Biochemist: The target is the flagellar protein FliJ from Alphaproteobacteria, with this sequence: MSPEDKMKRASIFRKMALRDKLEASRKRQSLGLLRDELAKNEDVRGQLERLVDQASTADKVQTGRALHSQSWYSVRLRDQLELVTNRCTHLDKEVQIMQTDLARAEQRRTKKQERADELTSQAKKAVQEKADETLAELRARPVKH

The starting minibinder is: MSVDDLSLEEFLAALSGALRLLRRYFKGGKLDREKAREAAKSFSPETRAVAEYLIDHFDAEFIQEAIDYQEEEEAEAA

Predicted complex (target, then binder):
């Protein structure tokens, strides 16, 4: 097989690896957006957790009227905390799925790139062997004519 | 002409279709190049160009290897 033929084969695998690299790049961008959304919801969850704790402390020190108002406020805060917690759980699962998909795309890219590199290395060896043969032939022939 | 004129994006999309096309004409490790070339005429110019490039410049063993890599990908996505 000629060095040119090996390089053509390597080119096909490099293009297939590039396809995987582009897919991975799109997944990395989507993963970044998902992580940003998760971080925002985790911040909101933390704020709600602090407000729930404050409301619980205030409920222990209260009059009858204050107790009624704080109980409704506390219930609403806990409902909001539950909603945000569920959102964080969902986003975390989506992040994990995207991480797995990204790792798979990167593994496919690596596999194809390694195959392309093998073919390129074989082509380089074949070029060197041809150069050595040409030199040997020149040494066996008259220099002139 | 044809493959050298394709953008990278066009080539990559056409490669997927070309390998699926050529897969249909493999039997017992041999590629029926004549039927594959005829079938390629009914595909987009880009897919036809890549299919003909593969038919004309590569042996069946290599084409099978490329098909196997693509099928492994498709099985993972399922």
């Amino acid at each position: 097989m000629s060095p040119e033929d090996k390089m053509k084969r390597a080119s096909i695998f490099r293009k297939m690896a590039l396809r995987d690299k582009l897919e991975a790049s799109r997944k990395r961008q989507s993963l970044g957006l998902l992580r940003d959304e998760l971080a925002k919801n985790e911040d909101v969850r933390g704020q709600l957790e602090r407000l729930v704790d404050q409301a619980s402390t205030a409920d222990k020190v209260q009059t009858g009227r204050a107790l009624h108002s704080q109980s409704w406020y506390s219930v609403r805060l806990r409902d909001q905390l539950e909603l945000v917690t569920n959102r964080c759980t969902h986003l975390d699962k989506e992040v994990q799925i995207m991480q797995t998909d990204l790792a798979r795309a990167e593994q496919r890219r690596t596999k194809k790139q390694e195959r392309a590199d093998e073919l390129t290395s074989q082509a380089k060896k074949a070029v060197q062997e041809k150069a050595d043969e040409t030199l040997a032939e020149l040494r066996a022939r008259p220099v002139k004519h | 002409m044809s493959v050298d004129d394709l953008s990278l994006e066009e080539f990559l999309a056409a490669l997927s279709g070309a390998l699926r096309l050529l897969r249909r004409y493999f039997k017992g490790g041999k590629l029926d190049r004549e039927k594959a070339r005829e079938a390629a005429k009914s595909f987009s110019p880009e897919t036809r160009a890549v299919a003909e490039y593969l038919i004309d410049h590569f042996d069946a063993e290599f084409i099978q290897e490329a098909i196997d890599y693509q099928e492994e990908e498709e099985a993972e996505a399922a």

Structural biologist: All the structures and binding outcomes here are predictions, with no affinity measurements behind them.

Biochemist: What does the first mutant, F11S/E65L, do?

Structural biologist: It is predicted to destabilize the complex severely. In the starting binder, F11 on helix 1 rests against the target's I12 and K15, while E65 on helix 4 touches target F13 and forms a salt bridge with R115. The mutant cannot be placed reliably on the target. Serine gives up a large nonpolar surface and leucine gives up a charge, so either could be responsible.

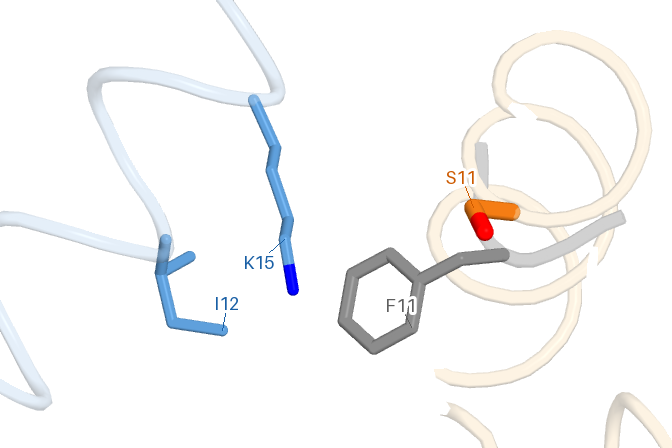
F11S overlaid on the earlier pose near target I12 and K15, with the old side chain gray, the new one orange and target residues blue. The close-ups each come from a single predicted structure, whose polar contacts are dashed; the discussion ignores those that don't recur across predictions.

Biochemist: And A13V/H57N?

Structural biologist: That mutant is expected to be a stronger binder and becomes the best design so far. On binder helix 3, H57 only grazes the target's K8, whereas N57 hydrogen-bonds to it. Position 13, on helix 1, makes no lasting target contact with either side chain, and binder E73 loses its salt bridge to target R108. The new hydrogen bond may help, but the replacements arrive together, so neither can take the credit.

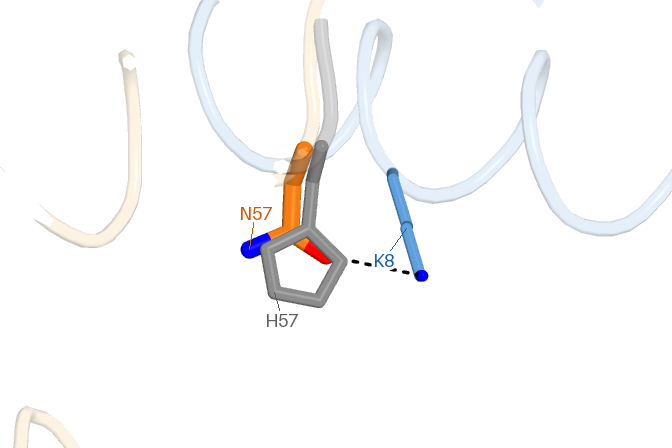
H57N beside target K8.

Biochemist: Building on that, what about F62W?

Structural biologist: It is computed to be highly unfavorable. The binder's F62, on helix 4, lies against target R9, I12 and F13, and with tryptophan no dependable binding arrangement emerges. The larger ring system may not fit the space that phenylalanine fills.

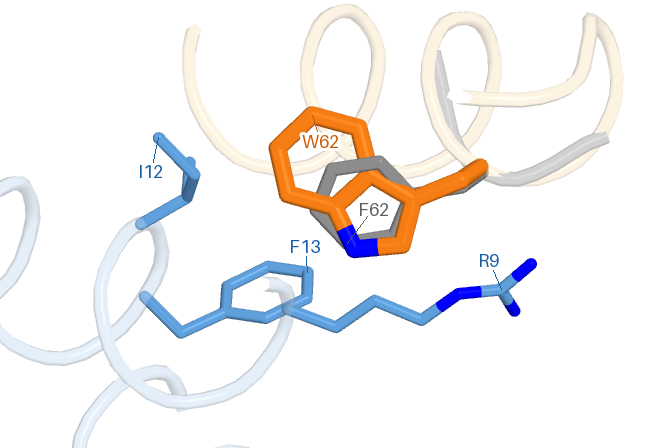
F62W overlaid on the earlier pose, with target R9, I12 and F13.

Biochemist: How does F62L/Q70H fare?

Structural biologist: A much weaker binder is expected, again with an uncertain placement. Leucine removes the flat ring from the R9, I12 and F13 patch, while histidine replaces a helix 4 glutamine that hydrogen-bonds to target R19. Either change could do the damage.

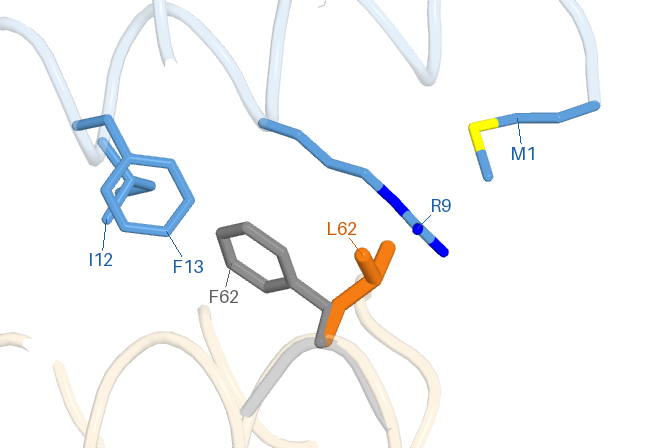
F62L overlaid on the earlier pose, with target M1, R9, I12 and F13.

Biochemist: Next is L15A/Y69F.

Structural biologist: This pair is predicted to destabilize the complex greatly. Binder L15, on helix 1, only brushes target M16 and R19, while Y69, on helix 4, packs against F13, K111 and K112. The mutant has no trustworthy docked structure, so its contacts cannot tell us whether shrinking the leucine or removing the hydroxyl matters more.

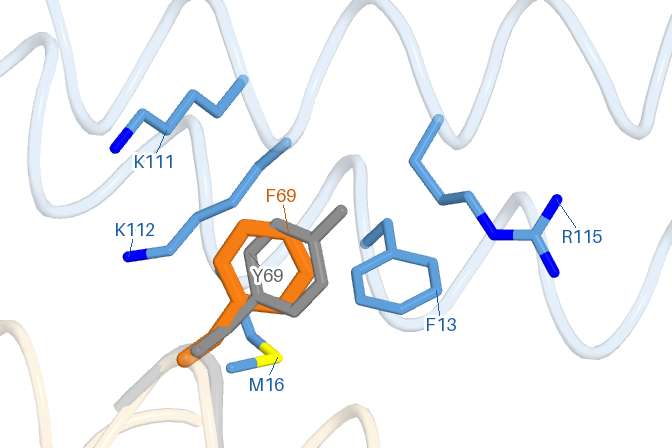
Y69F with target F13, M16, K111, K112 and R115.

Biochemist: What happens with Y69F alone?

Structural biologist: Predicted stability is essentially unchanged, and the best design so far keeps its tyrosine. Phenylalanine packs against the same target residues, F13, K111 and K112, so the hydroxyl looks dispensable. That points to L15A as the likely problem in the previous mutant. Since that leucine hardly meets the target, it may be supporting the binder's own fold.

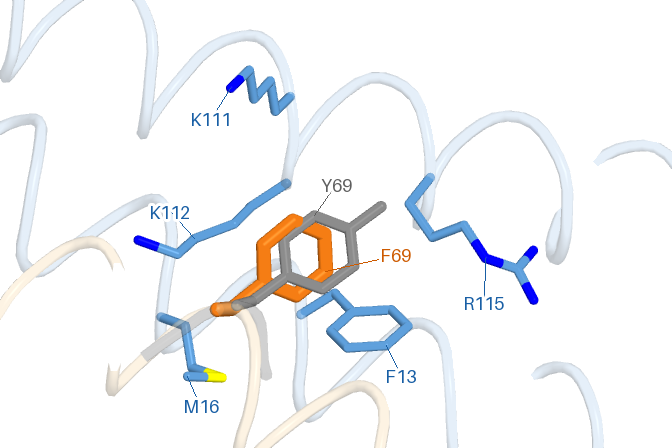
Y69F among target F13, M16, K111, K112 and R115.

Biochemist: And L12I/Y69F?

Structural biologist: The combination is computed to be neutral and is not carried forward. At binder position 12, on helix 1, isoleucine covers target K15, L18 and R19 just as leucine does, and F69 again keeps the tyrosine's partners. Both replacements conserve size and nonpolar surface, which probably explains the tolerance.

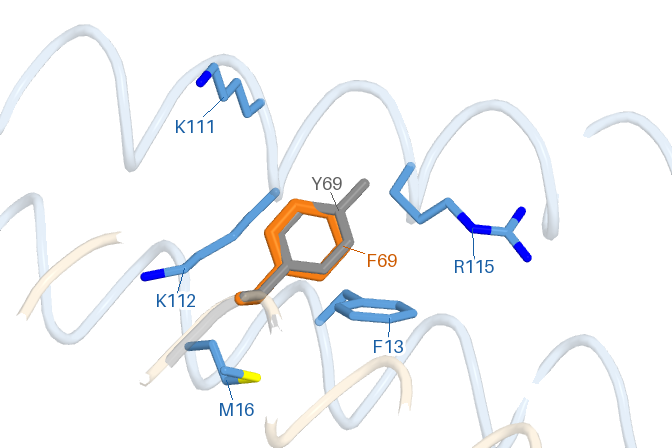
Y69F, from the L12I/Y69F mutant, with target F13, M16, K111, K112 and R115.

Biochemist: What comes of N57R/E65T?

Structural biologist: It is expected to bind about as well as the best design so far, which stays in place. R57 trades the hydrogen bond to target K8 for a positive charge near that lysine. T65 still touches target F13 but loses the salt bridge to R115, which now hydrogen-bonds to binder Y69. That may compensate, but neither lost interaction appears essential. This also casts suspicion on F11S in the first mutant, although leucine at 65 need not behave like threonine.

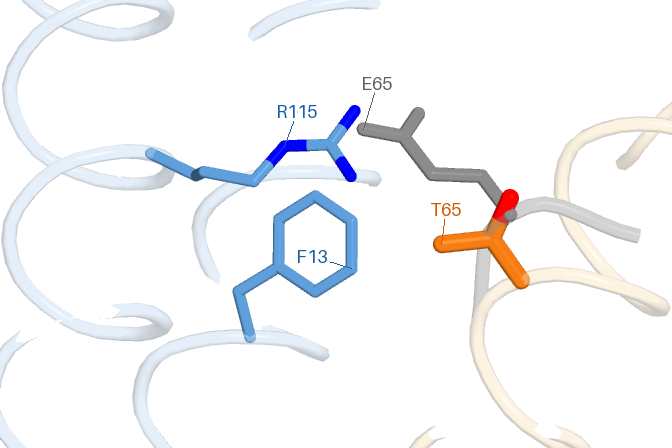
E65T beside target F13 and R115.

Biochemist: What is the prediction for F62M?

Structural biologist: It is strongly unfavorable, and the binder's position on the target becomes unclear. Methionine is hydrophobic but flexible, and offers no flat face to target R9, I12 and F13. Taken with the tryptophan and leucine mutants, this suggests that the site needs phenylalanine's particular size and shape.

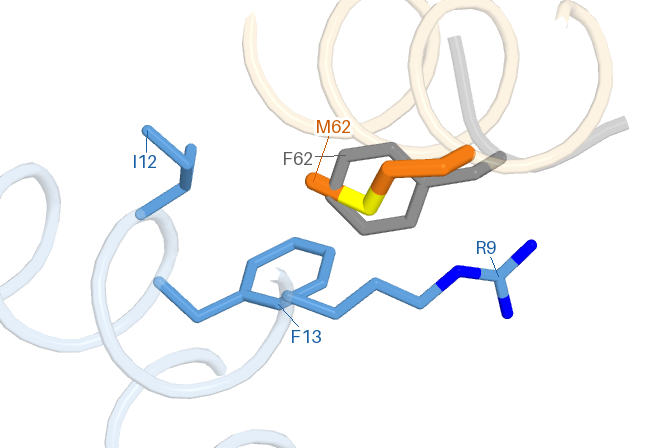
F62M with target R9, I12 and F13.

Biochemist: Does D59E change anything?

Structural biologist: It leaves predicted stability about the same, so aspartate stays. D59, in the binder loop before helix 4, forms a salt bridge with target R9. The longer glutamate makes only a glancing contact, but binder E61 now pairs with that arginine. One nearby acid can apparently stand in for another.

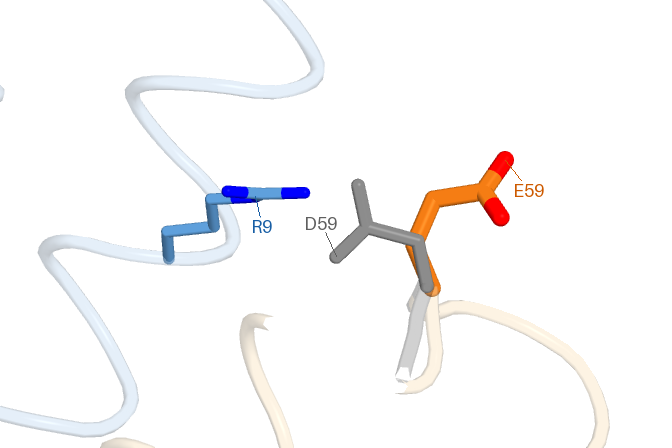
D59E beside target R9.

Biochemist: How about Y69T/E72T?

Structural biologist: That is expected to be a weaker binder, and it is set aside. T69 touches target F13, M16 and K112 but no longer K111. Further along helix 4, E72 forms a salt bridge with K111, while T72 has no consistent partner. Binder E76 also loses its salt bridge to R108. Reduced packing and charge pairing along this basic stretch plausibly explain the drop, though the replacements cannot be separated.

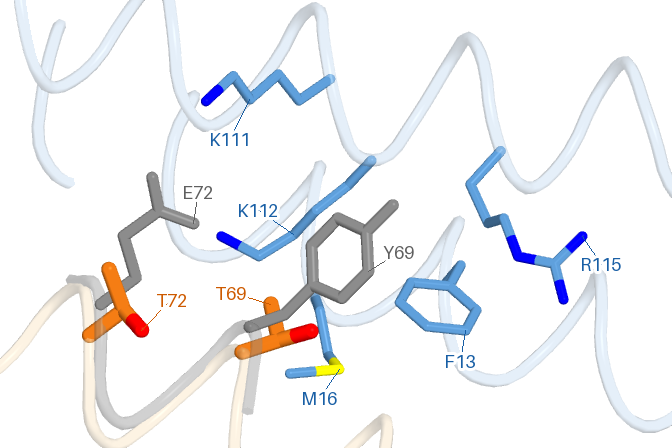
Y69T and E72T with target F13, M16, K111, K112 and R115.

Biochemist: And L12E?

Structural biologist: Little changes in predicted binding, and leucine is retained. Binder E12 still packs against target L18 and R19 but loses K15, and it forms no salt bridge. Elsewhere, binder Q70 loses its hydrogen bond to R19, while L15 gains packing on target M16. Accepting both isoleucine and glutamate suggests that position 12 is partly exposed and fairly permissive.

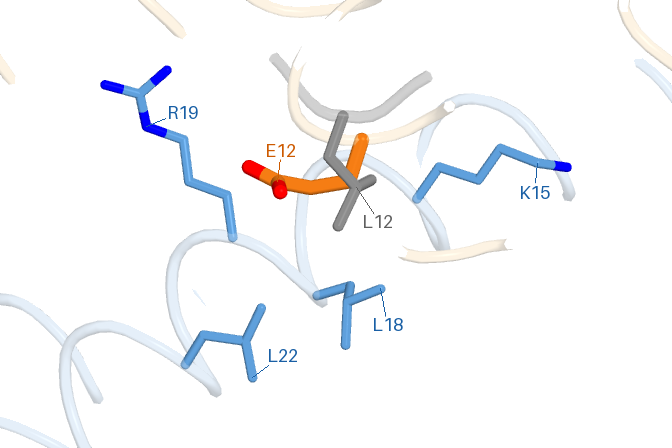
L12E with target K15, L18, R19 and L22.

Biochemist: What does L54A do?

Structural biologist: It is predicted to destabilize the complex substantially. L54, on binder helix 3, has only a marginal contact with target I12, and alanine loses it. Binder L12 also leaves target L18, and Q70 stops hydrogen-bonding to R19, but both changes also occur in neutral mutants. The contacts do not account for so large a drop, so the leucine may help hold the binder's helices together.

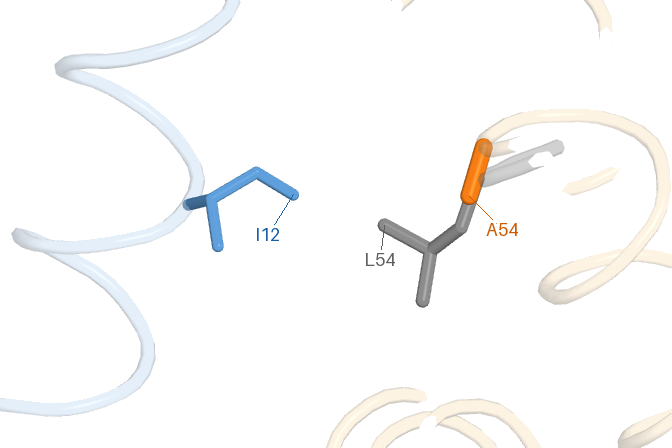
L54A near target I12.

Biochemist: And L19V?

Structural biologist: The computed effect is very unfavorable. Binder L19, on helix 1, just reaches target M16, and valine falls short. That small loss is a poor explanation by itself. A shorter, beta-branched side chain could loosen the binder's core or suit the helix less well.

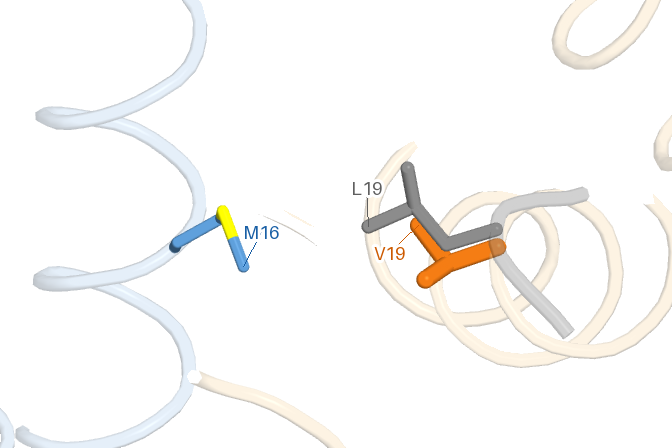
L19V near target M16.

Biochemist: What about E73D?

Structural biologist: It is predicted to stabilize the complex, and this mutant is now the best design so far. On binder helix 4, E73 forms salt bridges with target R19 and K112 and packs on R108, but it also sits near the acidic D20 and E23. Aspartate keeps K112 and R108 and remains near D20, while losing both the R19 bridge and the proximity to E23. Binder Y69 also gains packing on R115. Less repulsion may contribute, although each of those gains also appears in a neutral mutant, so the explanation is tentative.

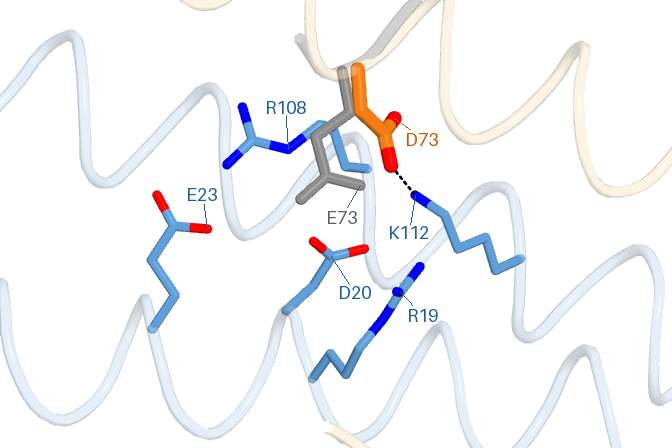
E73D with target R19, D20, E23, R108 and K112.

Biochemist: On top of that, what does F11Y/A66V give?

Structural biologist: A stronger binder is expected, and both replacements are kept. On binder helix 4, A66 scarcely reaches target M16, whereas V66 packs against I12, F13 and M16. Y11 keeps the phenylalanine's contact with target K15 but loses I12. Valine filling out the hydrophobic patch is an attractive explanation, but no mutant separates it from F11Y.

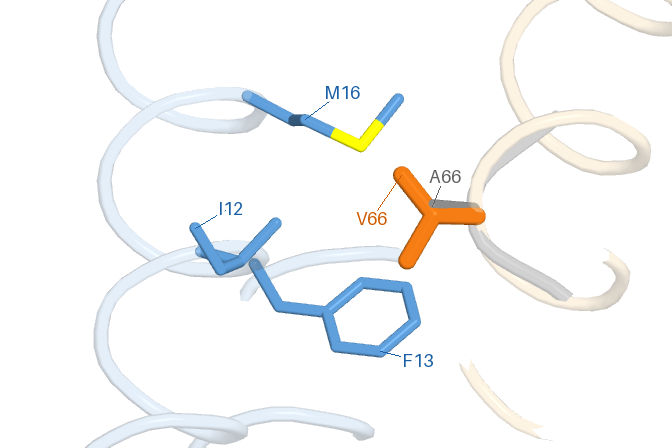
A66V with target I12, F13 and M16.

Biochemist: Which design is best overall?

Structural biologist: That last one, which carries F11Y/A13V/H57N/A66V/E73D. It is expected to be a much stronger binder than the starting design, and its interface is predicted with confidence. Its sequence is: MSVDDLSLEEYLVALSGALRLLRRYFKGGKLDREKAREAAKSFSPETRAVAEYLIDNFDAEFIQEVIDYQEEDEAEAA

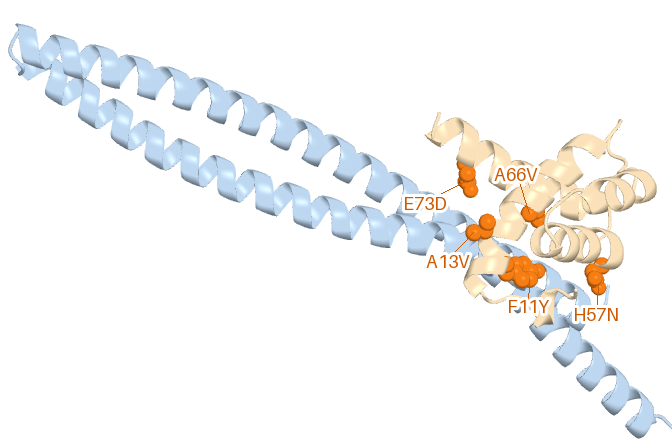
The final complex, with the target pale blue, the binder pale orange and the side chains that differ from the start as orange spheres.

Biochemist: So what does this target want from a binder?

Structural biologist: The predictions favor close nonpolar packing on the target's I12, F13 and M16. Binder F62 is the most clearly shape-sensitive contact, with F58 and V66 covering the same patch. They also favor an aromatic ring at 69, either tyrosine or phenylalanine, against target F13, K111 and K112, and probably one at 11, against K15.

Around that center, the target's basic side chains are met by binder acids: D59 pairs with R9, E65 with R115, E72 with K111, D73 with K112 and E76 with R108. Binder N57 adds a hydrogen bond to K8, and S16 and Q70 do so with R19. Several of these polar contacts look replaceable, as does the leucine at 12. At 73, near the target's own acids, aspartate is favored over glutamate.

The predictions argue against replacing F62, against removing the ring at 69 together with the charge at 72, and against shrinking the binder's L19, L54 and probably L15. Those leucines hardly touch the target, but they may maintain the shape that presents the rest of the interface.